# Side-chain replacements at an antibody interface with an archaeal ester cyclase

The target was an ester cyclase from Archaea, with the sequence: MAHTPSESERLARDYLESVWNQRGYAEIPSLVSASFVMYDPTAPAGDVSGPRGEVHGPDGLETFVRGVVAGFPDFHVTVRRMLSDGDVVMYDGRLRLTHEGTFFGIPPTGRRVEVRYMGQIEVADGAIEEHRVYPPVLEIAEQLGLTSLAVVPYLPRLTWGLLTRRR

The starting binder was an antibody Fv: VH: QVQLQQSGPGLVKPSGTLSLTCAVSGASISDEEYWSWVRQSPGRGLEWIGGILDDGNAKYSPSLKSRVTMSVDQPKNQFSLHLTSVTAADTAVYYCARLDFKSAYWGQGTLVTVSS VL: DIQLTQSPSSLSVSVGDRVTITCRASQAINKFLAWYQQKPGKAPKLLLYAADTLQSGVPSRFSGSGSGTDFTLTISSLQPEDFATYYCQHNSYETFFGGGTKVEIK

Computed backbone of the complex, before any changes:
């Protein structure tokens, strides 16, 4: 069965809204495939989620989203533009985040992040098969105050292996 | 509290342009949601026309795309609708709205009649 | 692309009746369905979102259910202020509305 561009885009929008914006963990198995993989350079290695930079399966996705939301309880992605060709969807996302919790070992900075990023989503058999994101890591680090000029007052707190976890 | 206040003429001649403006208070037009126009007529029910972000990025109903434009005036905290080449079928109550996942905000509605 | 079909188009009912309104989506939309109430001369008012979650300030006599393509709005014991037209709604690239269900006095 061939997907139309509008159906693939609708599935991608539903996935982003339900899982990421609404924390719909119960809906994950109906939205993503059992072989689902997400590629995100901020993803830590984990027994459930998989190797560093990868998030595997519905259980891995739930674990990863919970970790992101723990660091940024106000997490919300706004899709500005979305285009598709068959089962491949590309989108322009806008993020508005406040670092109020521990984010994969990084203690809260209290700072706000507002960035744009690109993402790619592949659909297979009516479910999300792959999600790949390209976040602007340097811009985020600068906004969180983790650059050399901004980190000097915080160096003792940052040395507890925090930066090695973010690789 | 978010409030949407509409303005614009309620009578438009056939083949003319329908123009409406929505003033936003209690929120910034730069919020991370689309600002929408919706119309309602007895024969067609509620019909979404389009939505726009603060940076001018807009999405339009495919059935109206060739005749509709929307714009944002950030300094005035307002957004606007323009519908060209109107006919009697465009007679409706027009609403501006912000239709979030968990909340909805609507303008008061403007009856626009297309008549000579 | 997506059509929302409401049933019935109208109901004649009495105060105290249990009212059930259905909405069917032409494609699966998970739980991404909202219900609105509209009274004459007023803008629609959001009652429920995510198929079954009541908006703040909405009386508990309203409830929703469904996932996928079939959705239901229920009013357990109709009150005089509940005579109105009810719409289902789905957001994606476009915003889609059902055709409405008018609930009126028998």
């Amino acid at each position: 069965m061939a997907h139309t561009p509008s159906e693939s885009e609708r599935l991608a929008r539903d996935y982003l809204e339900s899982v990421w914006n609404q924390r719909g963990y119960a809906e994950i198995p109906s939205l993503v495939s059992a072989s689902f993989v997400m590629y995100d350079p901020t993803a830590p290695a984990g027994d459930v989620s998989g190797p560093r930079g990868e998030v595997h399966g519905p259980d891995g996705l739930e674990t990863f989203v919970r970790g992101v939301v723990a660091g940024f309880p106000d997490f919300h992605v706004t899709v500005r533009r979305m285009l598709s060709d068959g089962d491949v969807v590309m989108y322009d996302g806008r993020l508005r985040l406040t670092h109020e919790g521990t984010f994969f070992g990084i203690p809260p900075t209290g700072r706000r992040v507002e960035v744009r990023y690109m993402g790619q989503i592949e659909v297979a058999d009516g479910a999300i098969e792959e999600h790949r994101v390209y976040p602007p890591v340097l811009e985020i680090a600068e906004q969180l105050g983790l650059t050399s000029l901004a980190v000097v007052p915080y160096l003792p707190r940052l040395t507890w292996g925090l930066l090695t976890r973010r690789r | 509290q978010v409030q949407l206040q509409q303005s614009g003429p309620g009578l438009v001649k056939p083949s003319g342009t329908l123009s409406l403006t929505c003033a936003v208070s209690g929120a910034s037009i730069s919020d991370e949601e689309y600002w929408s126009w919706v119309r309602q007529s007895p024969g067609r029910g509620l019909e979404w026309i389009g939505g726009i972000l603060d940076d001018g990025n807009a999405k339009y109903s495919p059935s109206l795309k060739s005749r509709v434009t929307m714009s944002v005036d950030q300094p005035k905290n307002q957004f606007s609708l323009h519908l060209t080449s109107v006919t009697a079928a465009d007679t409706a109550v027009y609403y501006c709205a912000r239709l979030d996942f968990k909340s909805a905000y609507w303008g008061q509605g403007t009856l626009v009649t297309v008549s000579s | 692309d997506i059509q929302l079909t409401q049933s019935p188009s109208s109901l004649s009912v009495s105060v105290g009746d249990r009212v059930t309104i259905t909405c069917r989506a032409s494609q699966a939309i998970n739980k991404f369905l909202a219900w609105y109430q509209q009274k004459p001369g007023k803008a629609p008012k959001l009652l429920l979102y995510a198929a079954d979650t009541l908006q703040s300030g909405v009386p508990s006599r309203f409830s929703g259910s469904g996932s996928g393509t079939d959705f239901t709005l229920t009013i357990s014991s109709l009150q005089p202020e509940d005579f109105a037209t009810y719409y289902c709604q789905h957001n994606s690239y476009e915003t889609f509305f059902g055709g409405g269900t008018k609930v009126e006095i028998k």

Binder residues carry the prefix H: (heavy chain) or L: (light chain) and are numbered sequentially along each chain; target residues have no prefix. The site had two main parts. Strands bearing T78, R80, R94 and R96 presented a basic surface to CDR-H1 and CDR-H2, while helices bearing R10, R13, D14, E17 and Q22 presented mixed charges to CDR-H3 and the light chain.

Each round modified the best design so far, called the reference, and was compared with it. All structures and binding changes were computational predictions, untested by experiment.

## CDR-H3, CDR-H1 and CDR-L3 across the site

Round 1 replaced F with K at position H:101 in CDR-H3, where the aromatic ring had rested against E17 and Q22. The replacement was computed to be strongly unfavorable, and the complex could no longer be modelled reliably. Although lysine could in principle pair with E17, the broad surface of the ring probably mattered more than a complementary charge.

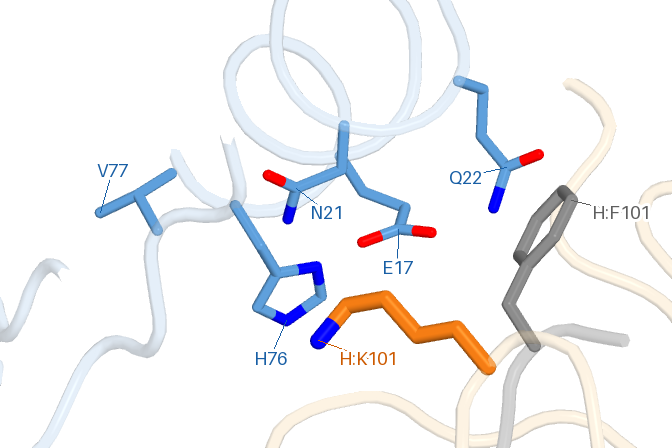
F to K at position H:101, with the old side chain in gray, the new one in orange and target residues, including E17 and Q22, in blue. Dashes in these pictures mark polar contacts in a single prediction; some don't hold up in repeat predictions, and the text doesn't count them.

In round 2, the replacement was E to L at position H:32 in CDR-H1. The glutamate had formed salt bridges with R94 and R96, lain against R96, and hydrogen-bonded to T78 through both backbone and side chain. Leucine was computed to be highly unfavorable. No dependable binding geometry emerged, plausibly because a hydrocarbon side chain offered these polar neighbors no partner.

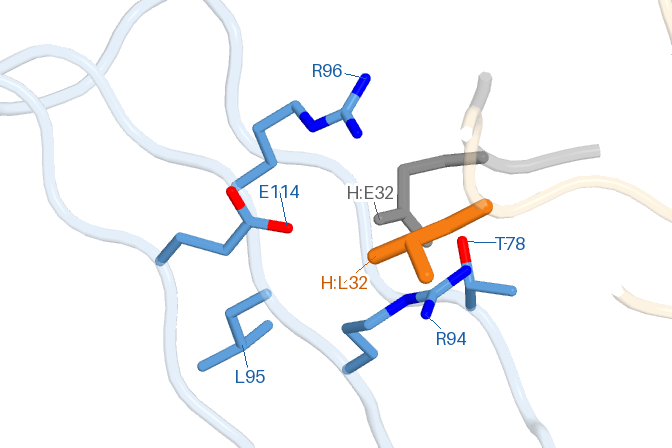
E to L at position H:32, overlaid on the reference pose beside T78, R94 and R96.

Round 3 changed S to A at position L:92, a CDR-L3 residue that only grazed R10 and R13. This was computed to be very unfavorable and left the antibody's placement uncertain. Alanine lacks only the hydroxyl, and the slight contacts did not explain so large an effect.

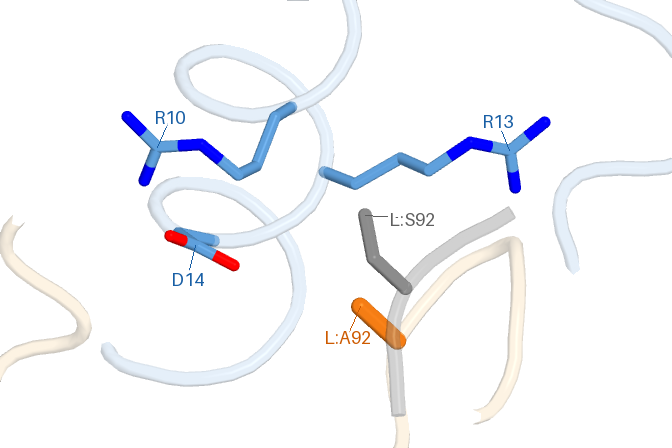
S to A at position L:92, overlaid on the reference pose near R10, R13 and D14.

The same serine, at the fringe of R10 and R13, was changed in round 4, from S to R at position L:92. The computed effect was again strongly unfavorable, with no reliable model of the complex. A long cationic side chain may have been crowded or repelled by the two target arginines.

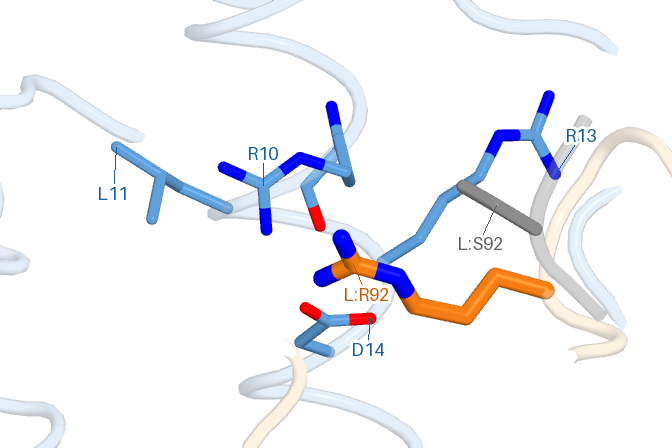
S to R at position L:92, shown on the reference pose with R10, L11, R13 and D14.

Round 5 introduced E to N at position H:32, exchanging the glutamate that bonded to T78 and paired with R94 and R96. The replacement was computed to be favorable, and the variant became the reference. Asparagine gave up the salt bridges but kept the bonds to T78 and the packing against R96, while adding hydrogen bonds to R94 and to the backbones of H76 and R94. Nearby, H:E33 gained a hydrogen bond to H76, H:Y34 settled against T78, and H:L53 reached R94. Together with the leucine result, this suggested that a compact hydrogen-bonding group mattered more here than negative charge.

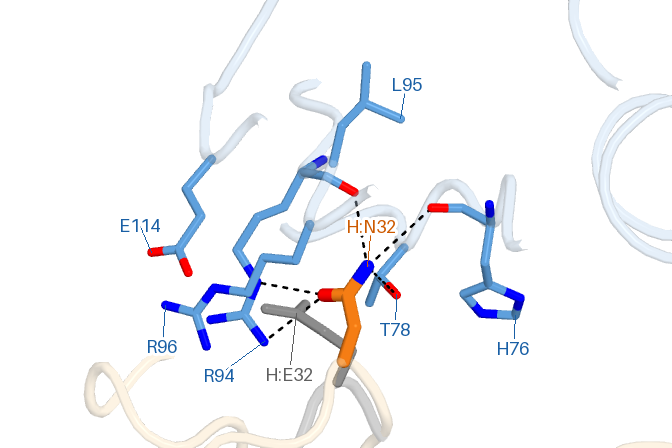
E to N at position H:32, among H76, T78, R94 and R96.

## CDR-H2 and the surrounding loops

Round 6 made the replacement D to N at position H:54, whose carboxylate formed salt bridges with R94 and R96 in the new reference. It was computed to be strongly unfavorable, and no trustworthy bound arrangement was found. Because asparagine nearly matches aspartate in size and shape, the lost charge was the likely cause, perhaps all the more so with H:32 already neutral.

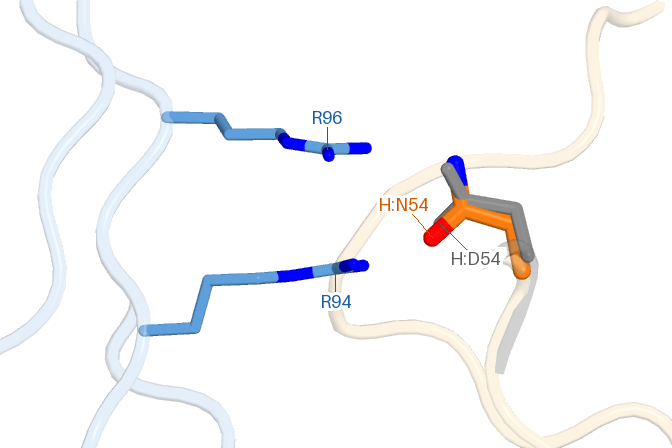
D to N at position H:54, overlaid on the reference pose beside R94 and R96.

Round 7 combined E to Q at position H:33 with K to Q at position H:102. The glutamate had hydrogen-bonded to H76, and the lysine had brushed Q22. Together they were computed to be highly unfavorable, leaving the interface poorly defined. Each replacement removed a charge, but their effects could not be separated.

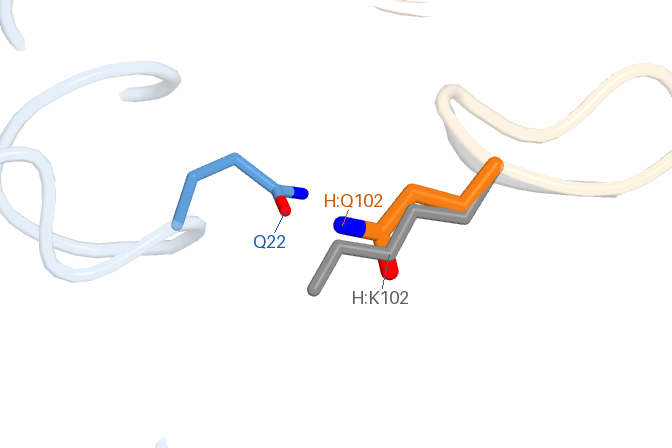
K to Q at position H:102, shown on the reference pose next to Q22.

In round 8, N to M at position L:30 altered a CDR-L1 residue in marginal contact with D14 and L31. Methionine was computed to be very unfavorable, and its contacts could not be assigned with confidence. A hydrophobic side chain may have suited this partly polar edge poorly, although the faint original contacts offered little explanation.

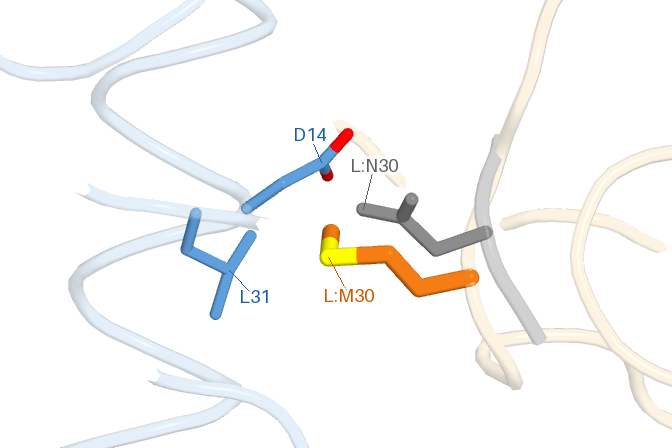
N to M at position L:30, near D14 and L31.

Round 9 paired D to S at position H:54 with F to V at position L:96. The aspartate had bridged R94 and R96, whereas the phenylalanine had no persistent target contact. The computed outcome was strongly unfavorable, without a credible docked structure. Loss of the carboxylate would fit round 6, but shrinking the CDR-L3 ring could also have disturbed packing within the antibody.

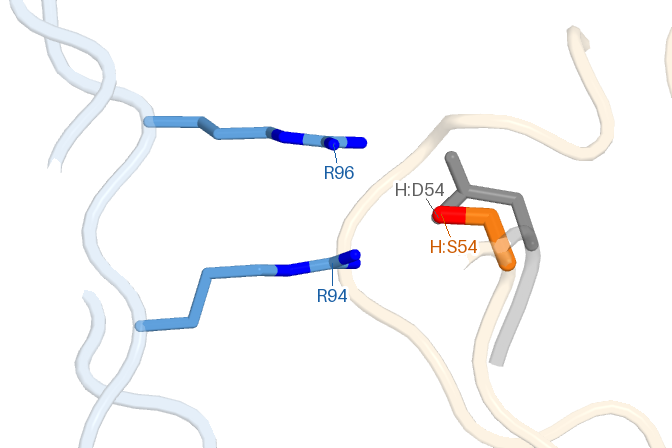
D to S at position H:54, laid over the reference pose with R94 and R96.

Round 10 brought together S to T at position H:30 and D to T at position H:54. The serine's backbone had hydrogen-bonded to R96, and the aspartate had paired with both R94 and R96. This combination was also computed to be highly unfavorable, and the binding mode became uncertain. The missing charge at H:54 was again a plausible cause, though a contribution from H:T30 could not be excluded.

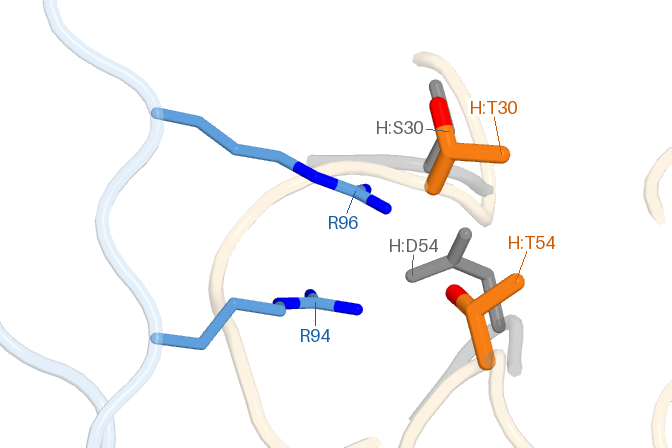
D to T at position H:54 and S to T at position H:30, on the reference pose near R94 and R96.

## CDR-L1 on the helices and CDR-H2 on the strands

Round 11 changed L to Y at position H:53 and Q to H at position L:27. The leucine had nestled against T78, R80 and R94, while the glutamine had hydrogen-bonded to R10. The pair was computed to be very unfavorable and yielded no dependable complex. Tyrosine may have been too bulky, or histidine unable to reach R10, but neither was tested alone.

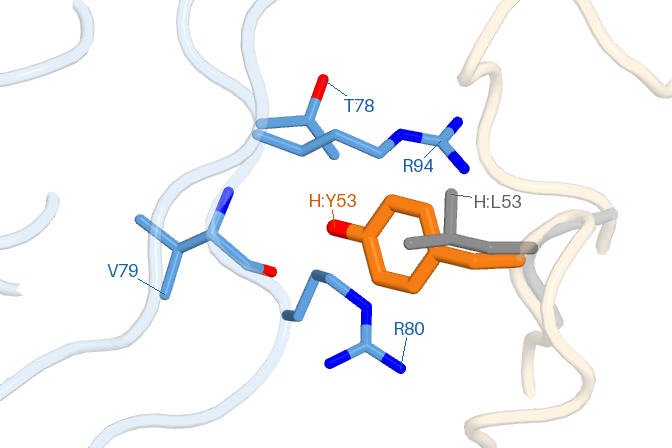
L to Y at position H:53, overlaid on the reference pose among T78, V79, R80 and R94.

In round 12, F to S at position L:32 exchanged a ring that lay across D14 and S18. Serine was computed to be strongly unfavorable, and the antibody could not be placed reliably. As at H:101, the helical surface appeared to benefit from aromatic cover despite its own polarity.

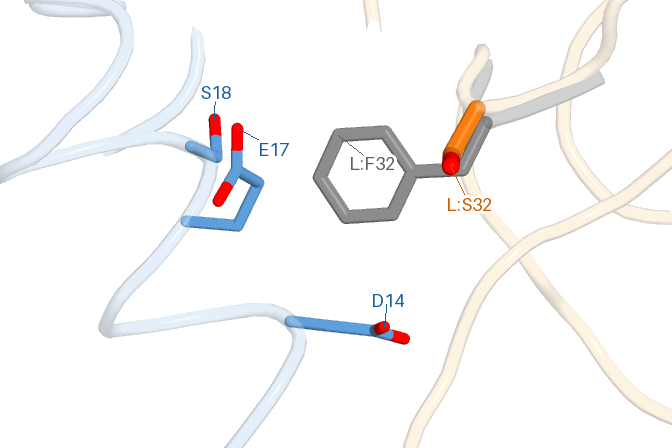
F to S at position L:32, shown on the reference pose against D14, E17 and S18.

Round 13 joined N to I at position H:57 with N to R at position L:30. H:N57 had leaned on R80 and hydrogen-bonded to its backbone, and L:N30 had only skimmed D14 and L31. The result was computed to be favorable, so both replacements entered the reference alongside H:N32.

H:I57 kept the packing against R80 without the hydrogen bond. L:R30 lay along L31 and bonded to the backbones of target residues S30 and G126, suggesting that it supplied a polar tip that methionine had lacked. Elsewhere, the backbone of H:D31 gained bonds to R94 and R96, and H:K102 closed on Q22, while H:N32 lost its side-chain bonds to T78 and to the H76 and R94 backbones. Neither replacement could be credited individually.

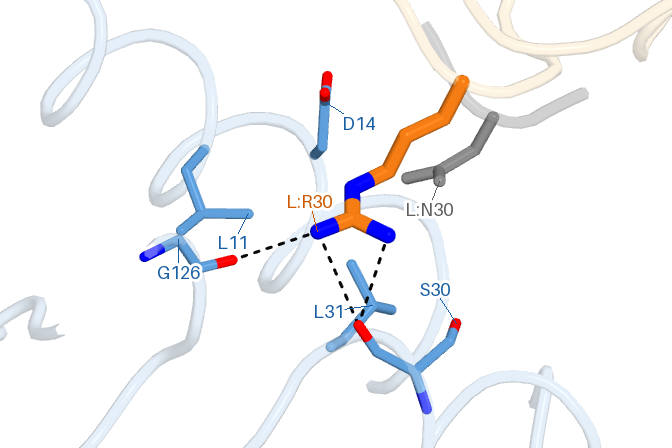
N to R at position L:30, with target residues D14, S30, L31 and G126.

## The loops facing the target's arginines

Round 14 tested N to K at position H:32, where the asparagine now rested against H76 and retained a backbone hydrogen bond to T78. The change was computed to be unfavorable, and the reference was kept. Lysine made only glancing contact with R94, and the backbone bonds from H:D31 to R94 and R96 disappeared. A longer, positive side chain near these arginines probably displaced the loop.

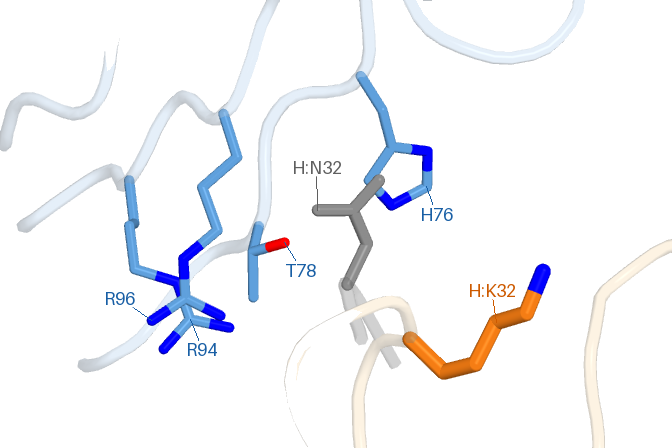
N to K at position H:32, near H76, T78, R94 and R96.

In round 15, S to N at position L:92 altered the serine that lightly touched R10 and R13. Asparagine was computed to be favorable and was carried into the reference. It packed against both arginines and hydrogen-bonded to D14 and the R10 backbone. L:F96 also came to rest on R10, although L:Q27 lost its bond to that residue. A small neutral amide apparently offered more reach than serine and bonds unavailable to alanine, without arginine's bulk or charge, though those two replacements had been tested in an earlier reference.

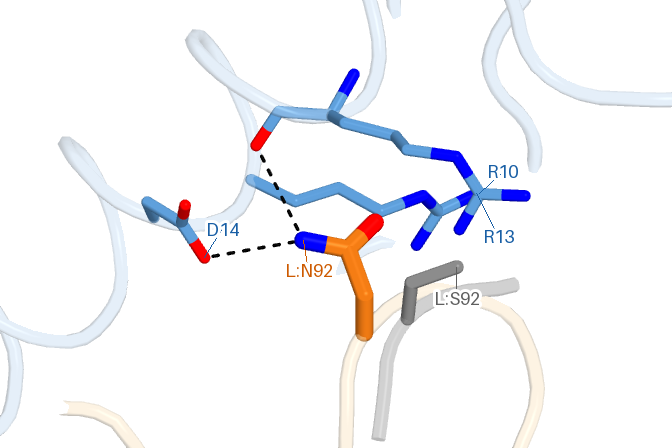
S to N at position L:92, beside R10, R13 and D14.

Round 16 combined S to D at position H:30 with I to S at position H:57. The serine had been in slight contact with R96, and the isoleucine had lain against R80. The computed effect was strongly unfavorable, and neither replacement was retained. Yet H:D30 made a backbone hydrogen bond to R96, H:S57 bonded to R80, and H:E33 bonded to H76 while escaping the like charge of E17. Lost packing, from H:57 on R80 and L:F96 on R10, may have outweighed these gains, but the contacts did not establish which replacement was responsible.

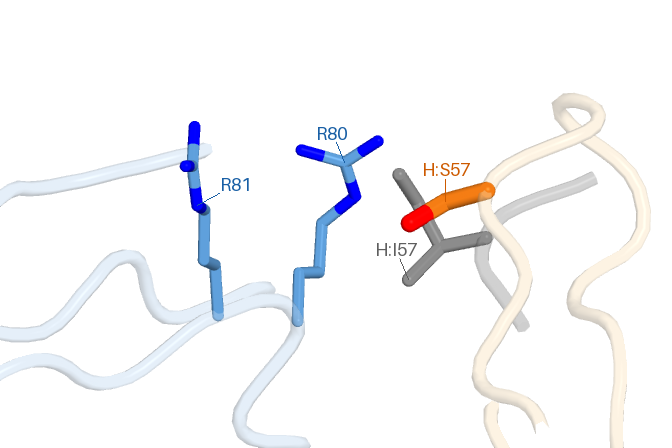
I to S at position H:57, next to R80 and R81.

## The resulting interface and its preferences

The best design was the reference established in round 15: VH: QVQLQQSGPGLVKPSGTLSLTCAVSGASISDNEYWSWVRQSPGRGLEWIGGILDDGIAKYSPSLKSRVTMSVDQPKNQFSLHLTSVTAADTAVYYCARLDFKSAYWGQGTLVTVSS VL: DIQLTQSPSSLSVSVGDRVTITCRASQAIRKFLAWYQQKPGKAPKLLLYAADTLQSGVPSRFSGSGSGTDFTLTISSLQPEDFATYYCQHNNYETFFGGGTKVEIK

It carried E to N at position H:32, N to I at position H:57, N to R at position L:30 and S to N at position L:92. Together these were computed to be strongly favorable relative to the start, and the interface was modelled with confidence.

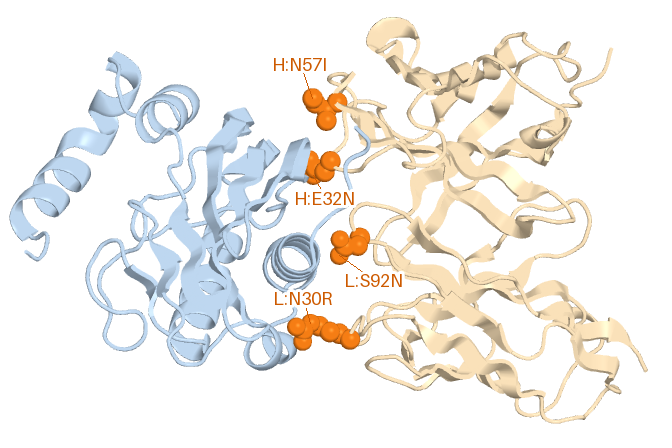
The whole final complex, with the target in pale blue, the binder in pale orange and the side chains that differ from the start as orange spheres.

On the strands, the predictions favored a carboxylate at H:54 to pair with R94 and R96, but a compact neutral amide at H:32, in preference to glutamate, leucine or lysine. The best design also set aliphatic side chains at H:53 and H:57 against R80, although evidence for these came only from paired replacements. H:Y34 and H:D55 supplied hydrogen bonds and salt bridges, respectively, but were never varied.

On the helices, the predictions favored aromatic rings at H:101 and L:32, and a small amide at L:92 to link R10, R13 and D14. More tentatively, they supported a long hydrogen-bond donor at L:30. They argued against neutralizing H:54, exchanging those rings for lysine or serine, placing nonpolar side chains at H:32, L:30 or L:92, and adding positive charge at H:32 or L:92, beside the target's arginines.